# Building a nanobody interface on an MJ1316-domain protein, one change at a time

The target is the MJ1316 RNA cyclic group end recognition domain-containing protein from Thermocladium; the sequence used here may be one domain of it.

Target sequence: MVTIREVLNKLKWTGAAGDFEVTYVSRGAPNDEVTIQASSILELLHDGFVVEMEGSRTYIPYHRVVLIRSKSGEVLLDRRRR

The binder is a nanobody, a single antibody domain that reaches its target mainly through three loops, CDR1, CDR2 and CDR3. Its residues are numbered sequentially along the chain, not by an antibody scheme.

Starting binder sequence: QVQLVESGGGLVQAGGSLRLSCAASGSTSSIDVMGWYRQAPGKERELVAAIFEDLNFIYYADSVKGRFTISRDNAKNTVYLQMNSLKPEDTAVYYCAAALEYDPTMYWGQGTQVTVSS

The site centers on a target helix that presents Glu6, Val7, Asn9, Lys10, Leu11, Trp13 and Thr14. Around it lie Val2, the loop residues Gly15, Ala16 and Asp19, and a strand patch including Phe20 and Leu76, with Glu74 close by. It therefore offers a positive charge (Lys10), a broad aromatic surface (Trp13), a greasy patch (Phe20 and Leu76) and a negative charge (Asp19).

In the starting design, binder residues Asp32 and Asp54 formed salt bridges with Lys10. Leu55 nestled against Val2, Val7 and Lys10, while Phe57 covered Phe20, Glu74 and Leu76. Tyr59 lay on Ala16 and Phe20 and hydrogen-bonded to Asp19. From CDR3, Pro104 rested on Trp13. In the framework, Tyr37 hydrogen-bonded to the backbone of Thr14 and Leu47 touched Ala16.

Both the structures and the binding outcomes are computed from modeled complexes, not measured, so whether any of these designs really binds is unknown. Each design below was made from the running best, which was replaced only when a design was predicted to do better.

## P104E

Carrying P104E, the binder was predicted to bind about like the running best, so the change was not kept. Position 104 is in CDR3, where Pro104 had rested on the target's Trp13. Glu104 kept that contact and added a hydrogen bond to Asn9, something proline's side chain cannot offer. Elsewhere, the binder's Met106 gained contact with Trp13, but Leu55 lost its contact with Lys10. Gains and losses may simply have offset each other.

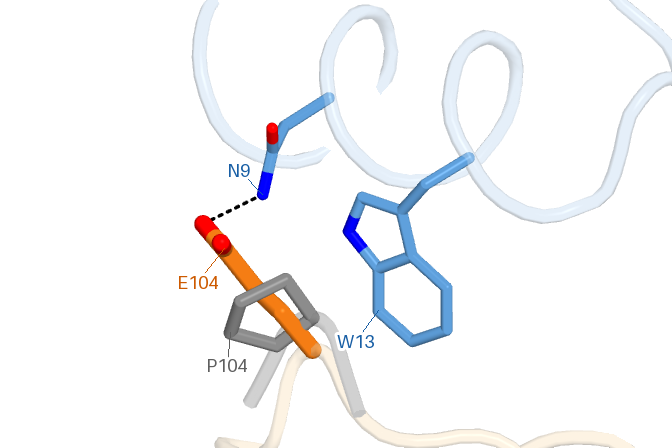
P104E near target residues Asn9 and Trp13, with the old side chain in gray, the new one in orange and the target's residues in blue. These views use one predicted model apiece and draw its polar contacts as dashes; the discussion ignores those that don't recur across predictions.

## F52Y

Where F52Y was made, the binder's predicted affinity climbed, and Tyr52 was carried forward. Position 52 is in CDR2, above Lys10 and Thr14 of the target. Phe52 had packed against both. Tyr52 kept the aromatic ring there, and its added hydroxyl probably accounts for a new hydrogen bond to Thr14. The model also lost Asp54's salt bridge and Leu55's contact with Lys10, so the gain came despite some loosening nearby.

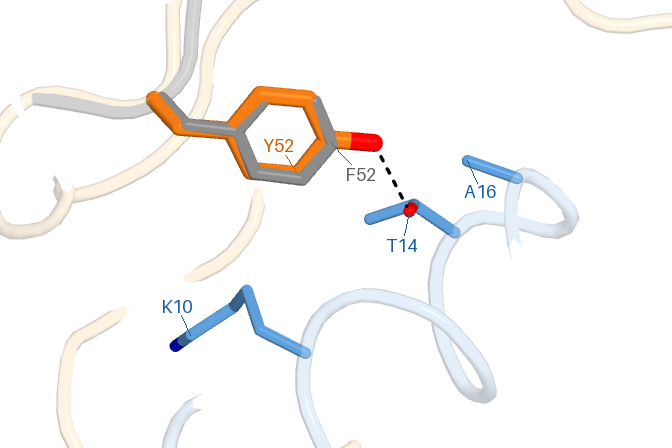
F52Y near target residues Lys10, Thr14 and Ala16.

## P104S, T105Y and M106F

With P104S, T105Y and M106F together, the binder was predicted to bind the target more avidly than the running best, and all three CDR3 changes were carried forward. Ser104 stayed against Trp13 and gained a hydrogen bond to Asn9. Tyr105 made only marginal contact with Trp13, where Thr105 had made no steady contact. Phe106 settled against Trp13 and Thr14, where Met106 had only grazed Trp13.

Two other binder residues gained contacts as well: Leu55 with Lys10 and Ala99 with Trp13. An aromatic side chain facing tryptophan is a plausible source of improvement, but this design cannot divide the credit among its three changes.

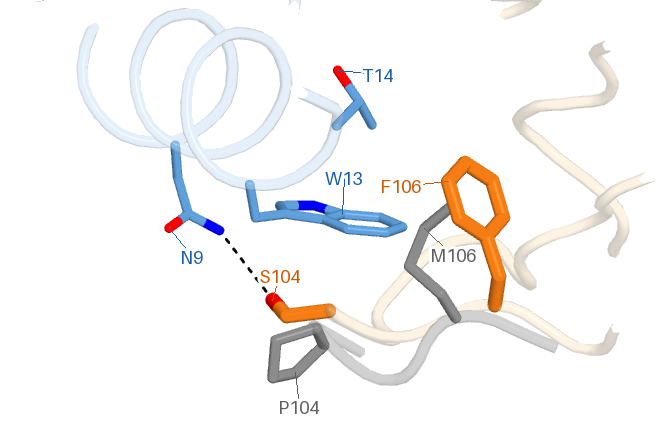
P104S and M106F near target residues Asn9, Trp13 and Thr14.

## Y59R

Regarding the target, the Y59R variant was predicted to be a far worse binder than the running best, and Tyr59 stayed. This CDR2 residue had lain against Ala16, Asp19 and Phe20 while hydrogen-bonding to Asp19. With Arg59, the model no longer settled on a trustworthy arrangement. Arginine's positive charge might seem welcome beside the negative Asp19, but it lacks tyrosine's aromatic ring, which probably mattered against Phe20 and Ala16.

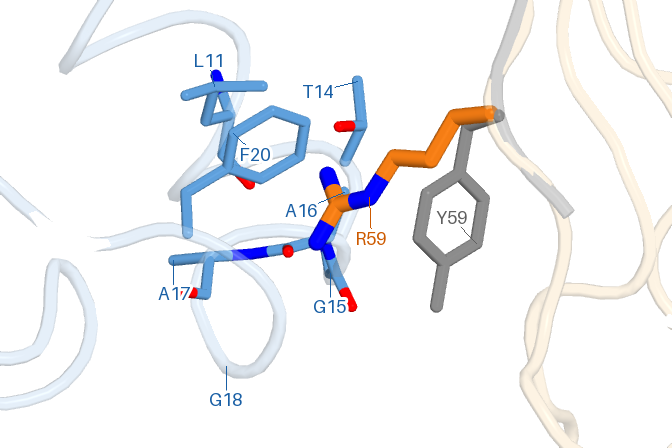
Y59R laid onto the earlier design's pose, near target residues including Ala16 and Phe20.

## Y59F

In terms of binding the target, Y59F presumably made the binder far inferior to the running best, so Tyr59 was retained again. This was a much gentler substitution: phenylalanine keeps the ring and lacks only the hydroxyl. The model still lost confidence in how the two proteins meet. The likely reason is that Phe59 cannot make the side-chain hydrogen bond to Asp19. Read with Y59R, this suggests that the position needs both the ring and its polar tip.

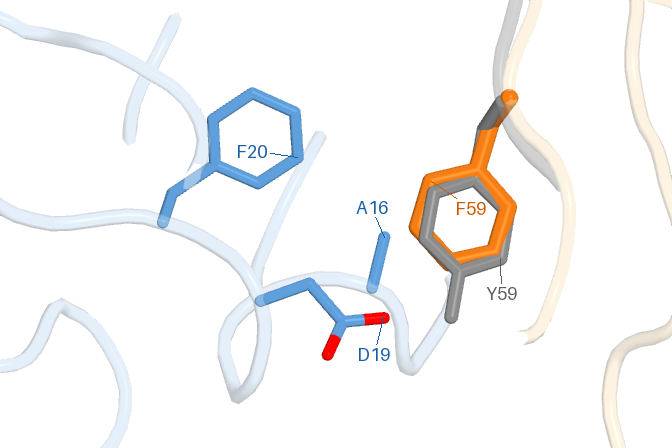
Y59F laid onto the earlier design's pose, near target residues Ala16, Asp19 and Phe20.

## F57L

The predicted effect of F57L on binding was positive, and Leu57 was carried forward. Position 57, in CDR2, faces the target's strand patch. Phe57 had touched Phe20, Glu74 and Leu76, and Leu57 touched the same three residues. The list of contacts therefore does not explain the improvement. Leucine is smaller and still greasy, so it may fit this patch more comfortably, but that is only an inference.

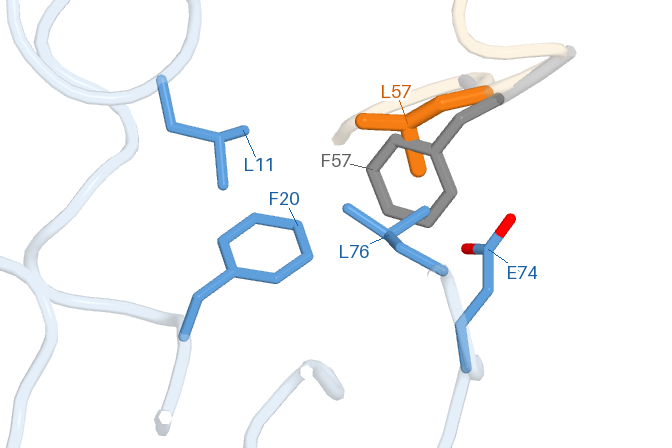
F57L near target residues Leu11, Phe20, Glu74 and Leu76.

## L55V

Carrying L55V, the binder was predicted to bind far worse than the running best, and Leu55 was kept. In CDR2, Leu55 had been packed against Val7 and the Lys10 side chain of the target helix. Valine is equally nonpolar but shorter, and with it the model gave no dependable placement of the binder. The loss of reach is the likeliest explanation, since the greasy character was unchanged.

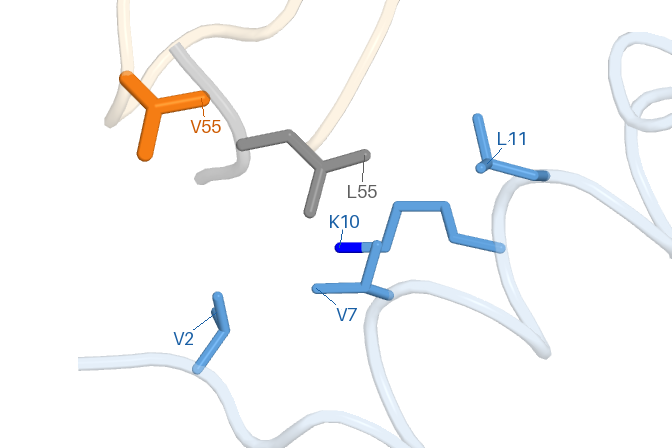
L55V laid onto the earlier design's pose, near target residues Val2, Val7, Lys10 and Leu11.

## N56L, Y59L and S104G

Where N56L, Y59L and S104G were made together, the binder's predicted affinity slipped by a large margin, and none of the three was kept. Asn56 had made only slight contact with Glu74. Tyr59 had carried the hydrogen bond to Asp19 and the contacts with Ala16 and Phe20, while Ser104 had hydrogen-bonded to Asn9 and touched Trp13.

No reliable arrangement remained in the model. Leu59 has neither a ring nor a hydroxyl, and two earlier replacements of Tyr59 had failed on their own, so Y59L is a strong suspect. The separate effects of N56L and S104G remain unknown.

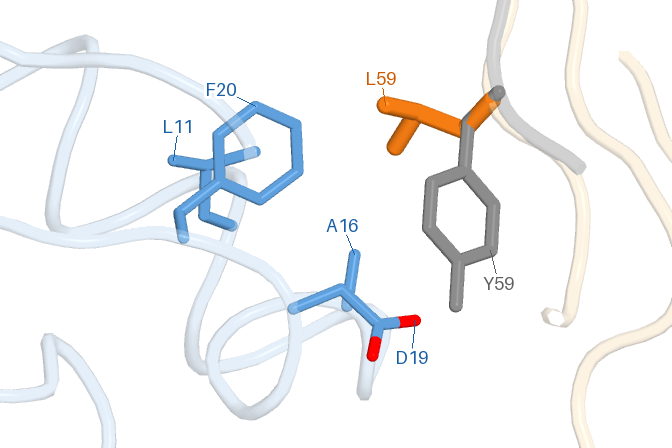
Y59L laid onto the earlier design's pose, near target residues Leu11, Ala16, Asp19 and Phe20.

## L55V, L57I and D103E

With L55V, L57I and D103E, the binder was predicted to bind the target much less avidly, and the running best stood. Leu55 had contacted Val7 and Lys10, Leu57 had covered Phe20, Glu74 and Leu76, and Asp103 had only skimmed Trp13. The modeled interface became unreliable. L55V had already produced a large loss by itself, which could be enough to account for this one. Whether L57I or D103E added harm cannot be told.

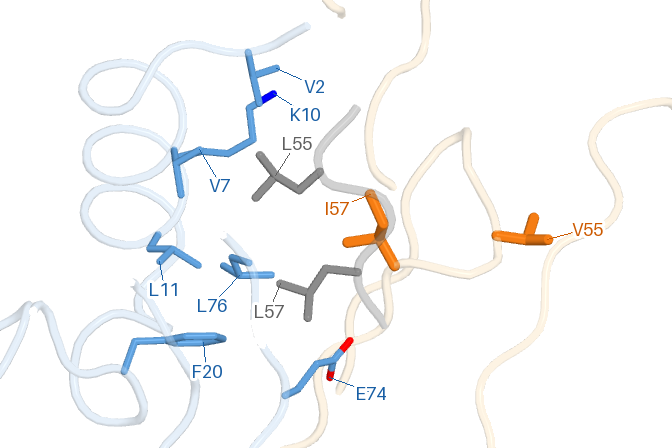
L55V and L57I laid onto the earlier design's pose, near target residues including Val7, Lys10, Phe20 and Leu76.

## D32E

Regarding the target, the D32E variant was predicted to be a far worse binder than the running best, so Asp32 remained. This CDR1 residue had formed a salt bridge with Lys10. Glutamate carries the same negative charge on a longer side chain, yet the model could not place the binder with any certainty. Charge alone evidently did not satisfy the prediction here; the extra length probably suits this position poorly.

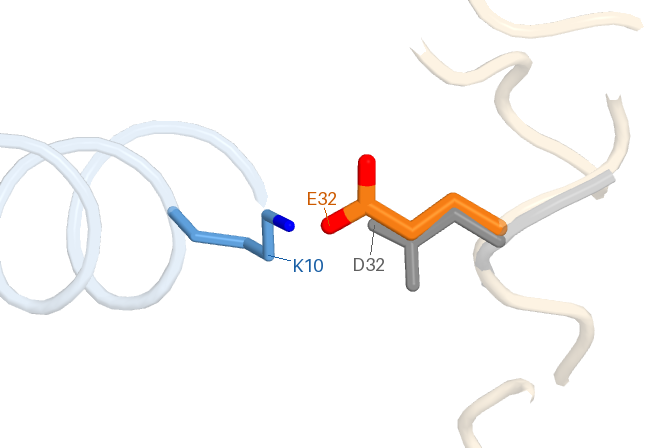
D32E laid onto the earlier design's pose, near target residue Lys10.

## S104F

In terms of binding the target, S104F presumably made the binder far inferior to the running best, and Ser104 stayed in place. Ser104 had combined a hydrogen bond to Asn9 with contact against Trp13. Phenylalanine might look like a natural partner for tryptophan, but the model lost its clear view of the interface. Phe104 is much bulkier than serine, and its side chain cannot form the hydrogen bond. Either difference could have contributed.

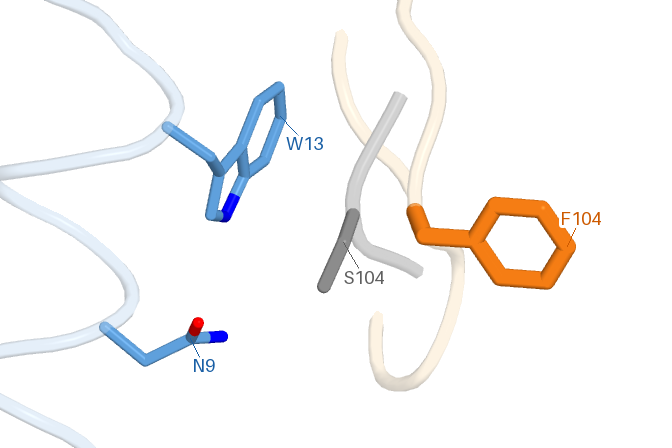
S104F laid onto the earlier design's pose, near target residues Asn9 and Trp13.

## Y105L

The predicted effect of Y105L on binding was negative, though not drastic, and Tyr105 was kept. Both tyrosine and leucine made only marginal contact with Trp13 from this CDR3 position, so the contacts do not explain the drop. The result does isolate one point: at position 105, tyrosine was preferred to leucine. It does not show how much tyrosine gained over the original threonine.

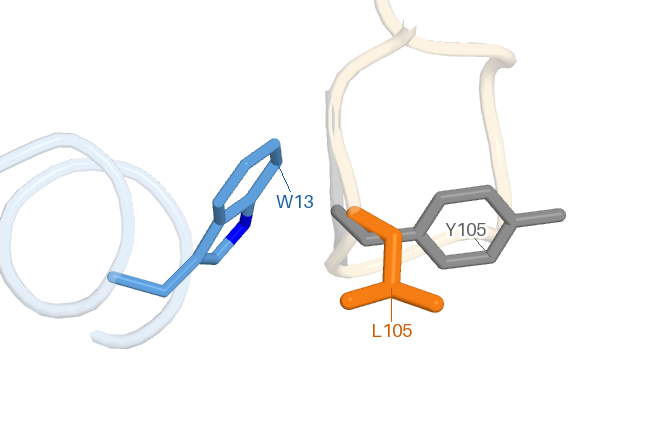
Y105L near target residue Trp13.

## Y59A

Carrying Y59A, the binder was predicted to bind far worse than the running best, and Tyr59 was again retained. Alanine removes nearly the whole side chain, taking away both the ring against Ala16 and Phe20 and the hydroxyl able to reach Asp19. The modeled complex lost its definition. This fits the other substitutions at position 59, none of which supplied both features.

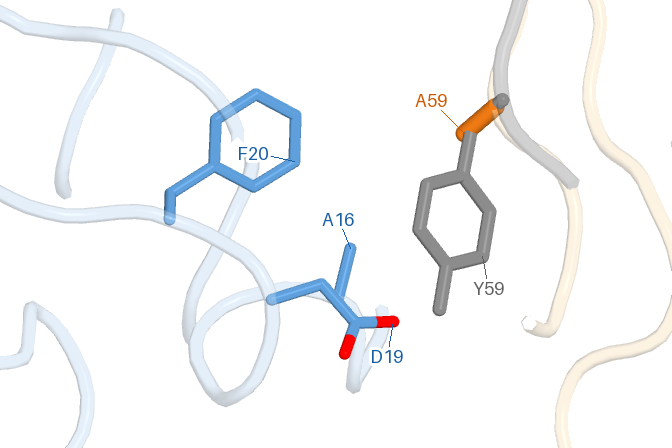
Y59A laid onto the earlier design's pose, near target residues Ala16, Asp19 and Phe20.

## V33I

Where V33I was made, the binder's predicted affinity climbed, and Ile33 was carried forward. Position 33 is in CDR1, and in the running best Val33 lay against Lys10. Ile33 did the same, while Leu57 lost its contact with Glu74. Isoleucine is slightly larger than valine and just as nonpolar, so it may cover the aliphatic part of the lysine side chain better. The listed contacts do not themselves show that gain.

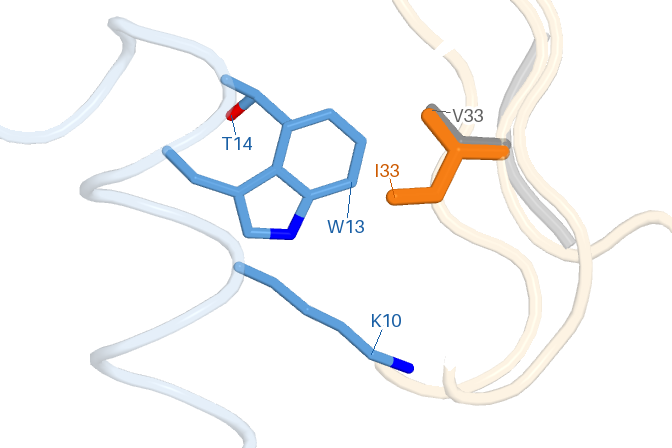
V33I near target residues Lys10, Trp13 and Thr14.

## S104W

With S104W, the binder was predicted to bind the target much less avidly, and Ser104 was kept. The position had again supplied a hydrogen bond to Asn9 and contact with Trp13. Tryptophan is far larger than serine, and the model found no convincing arrangement for it. As with S104F, bulk is the likely problem: this part of CDR3 seems to have little room for a large aromatic group, even beside an aromatic target residue.

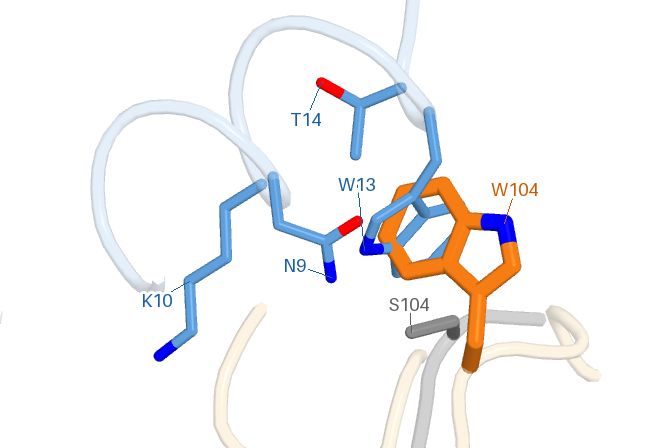
S104W laid onto the earlier design's pose, near target residues Asn9, Lys10, Trp13 and Thr14.

## D54F

Regarding the target, the D54F variant was predicted to be a far worse binder than the running best, so Asp54 remained. In CDR2, Asp54 had formed a salt bridge with Lys10. Phenylalanine has no charge with which to replace it, and the model no longer gave a trustworthy interface. Losing a negative charge beside a lysine is the simplest explanation.

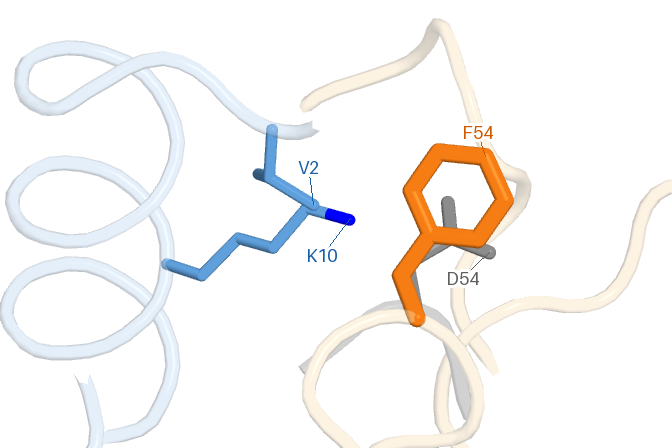
D54F near target residues Val2 and Lys10.

## D54S, L57F and F106L

In terms of binding the target, D54S, L57F and F106L together presumably made the binder inferior to the running best, and none was kept. Here the interface remained readable. Ser54 exchanged the salt bridge with Lys10 for a hydrogen bond. Phe57 touched Phe20 and Leu76, just as Leu57 had. Leu106 still met Trp13 but lost Thr14, while Ile33 gained contact with Trp13.

The loss of charge at position 54 may have weakened the hold on Lys10, but the three changes were not separated. L57F also reversed a change that had earlier been favorable.

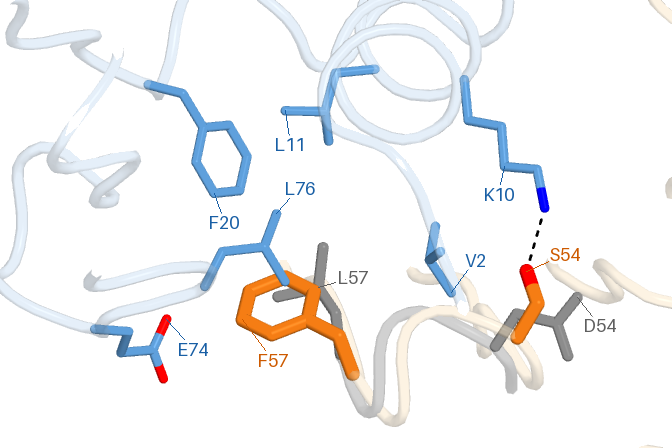
D54S and L57F near target residues including Lys10, Phe20 and Leu76.

## F106Y

The predicted effect of F106Y on binding was strongly negative, and Phe106 was retained. This CDR3 residue had lain against Trp13 and Thr14. Tyrosine keeps the aromatic ring and adds a hydroxyl, yet the model lost any dependable view of the interface. The added polar group probably sits badly in this mostly nonpolar contact. The same kind of change had been favorable at position 52, so its value depends on the surroundings.

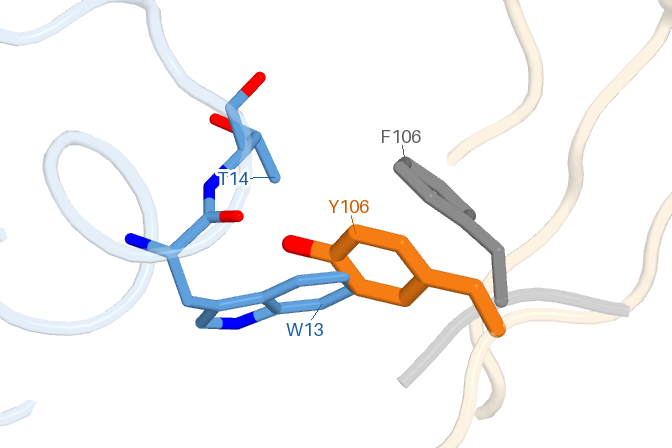
F106Y laid onto the earlier design's pose, near target residues Trp13 and Thr14.

## E53I

Carrying E53I, the binder was predicted to bind about like the running best, and Glu53 was kept. Although position 53 is in CDR2, neither glutamate nor isoleucine made steady contact with the target. Exchanging a charged side chain for a greasy one therefore had little to act on, which fits the neutral result.

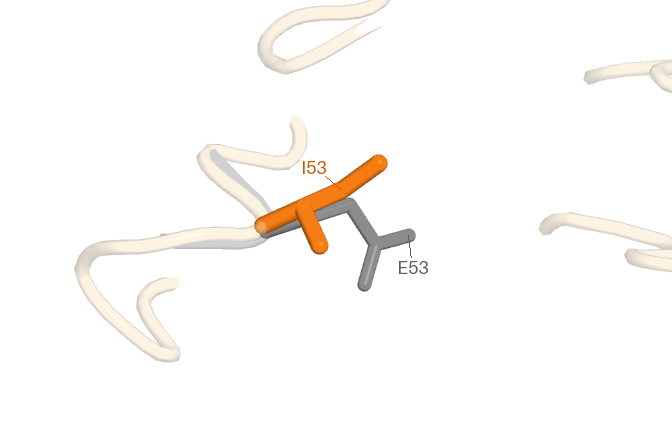
E53I, with no target residue close enough to be drawn.

## The final design

The overall best was the running best that emerged from V33I. It carries V33I, F52Y, F57L, P104S, T105Y and M106F, and was predicted to bind far better than the starting design.

Final binder sequence: QVQLVESGGGLVQAGGSLRLSCAASGSTSSIDIMGWYRQAPGKERELVAAIYEDLNLIYYADSVKGRFTISRDNAKNTVYLQMNSLKPEDTAVYYCAAALEYDSYFYWGQGTQVTVSS

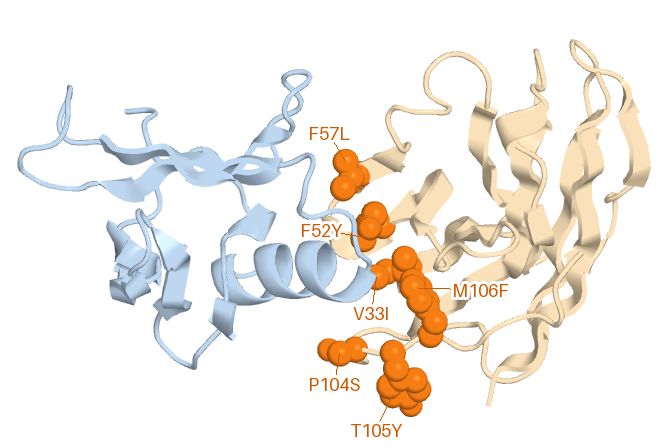
The whole final complex, with the target in pale blue, the binder in pale orange and the side chains that differ from the start as orange spheres.

## What this target wants from a binder

The predictions favor a binder that holds Lys10 with negative charge. Asp32 and Asp54 fill that role, and neither D32E nor D54F was tolerated. At position 32 the length of the side chain appears to matter as well as its charge.

Around that charge, the predictions favor closely fitted nonpolar side chains: isoleucine at 33, leucine at 55 and leucine at 57. Shortening Leu55 to valine was costly. Tyrosine suits position 52, where it can reach Thr14.

Tyr59 looks least replaceable. Arginine, phenylalanine and alanine each failed there alone, which points to a need for both an aromatic ring and a hydroxyl near Ala16, Asp19 and Phe20.

Facing Trp13, the predictions favor a small polar serine at 104 and a purely nonpolar aromatic, phenylalanine, at 106. Large aromatics at 104 and a hydroxyl at 106 are best avoided. Tyrosine outperformed leucine at 105, for reasons the contacts do not reveal. Because the favorable CDR3 changes arrived together, their individual shares remain uncertain.

Finally, position 53 seems free to vary, at least between glutamate and isoleucine, and is a poor place to look for affinity.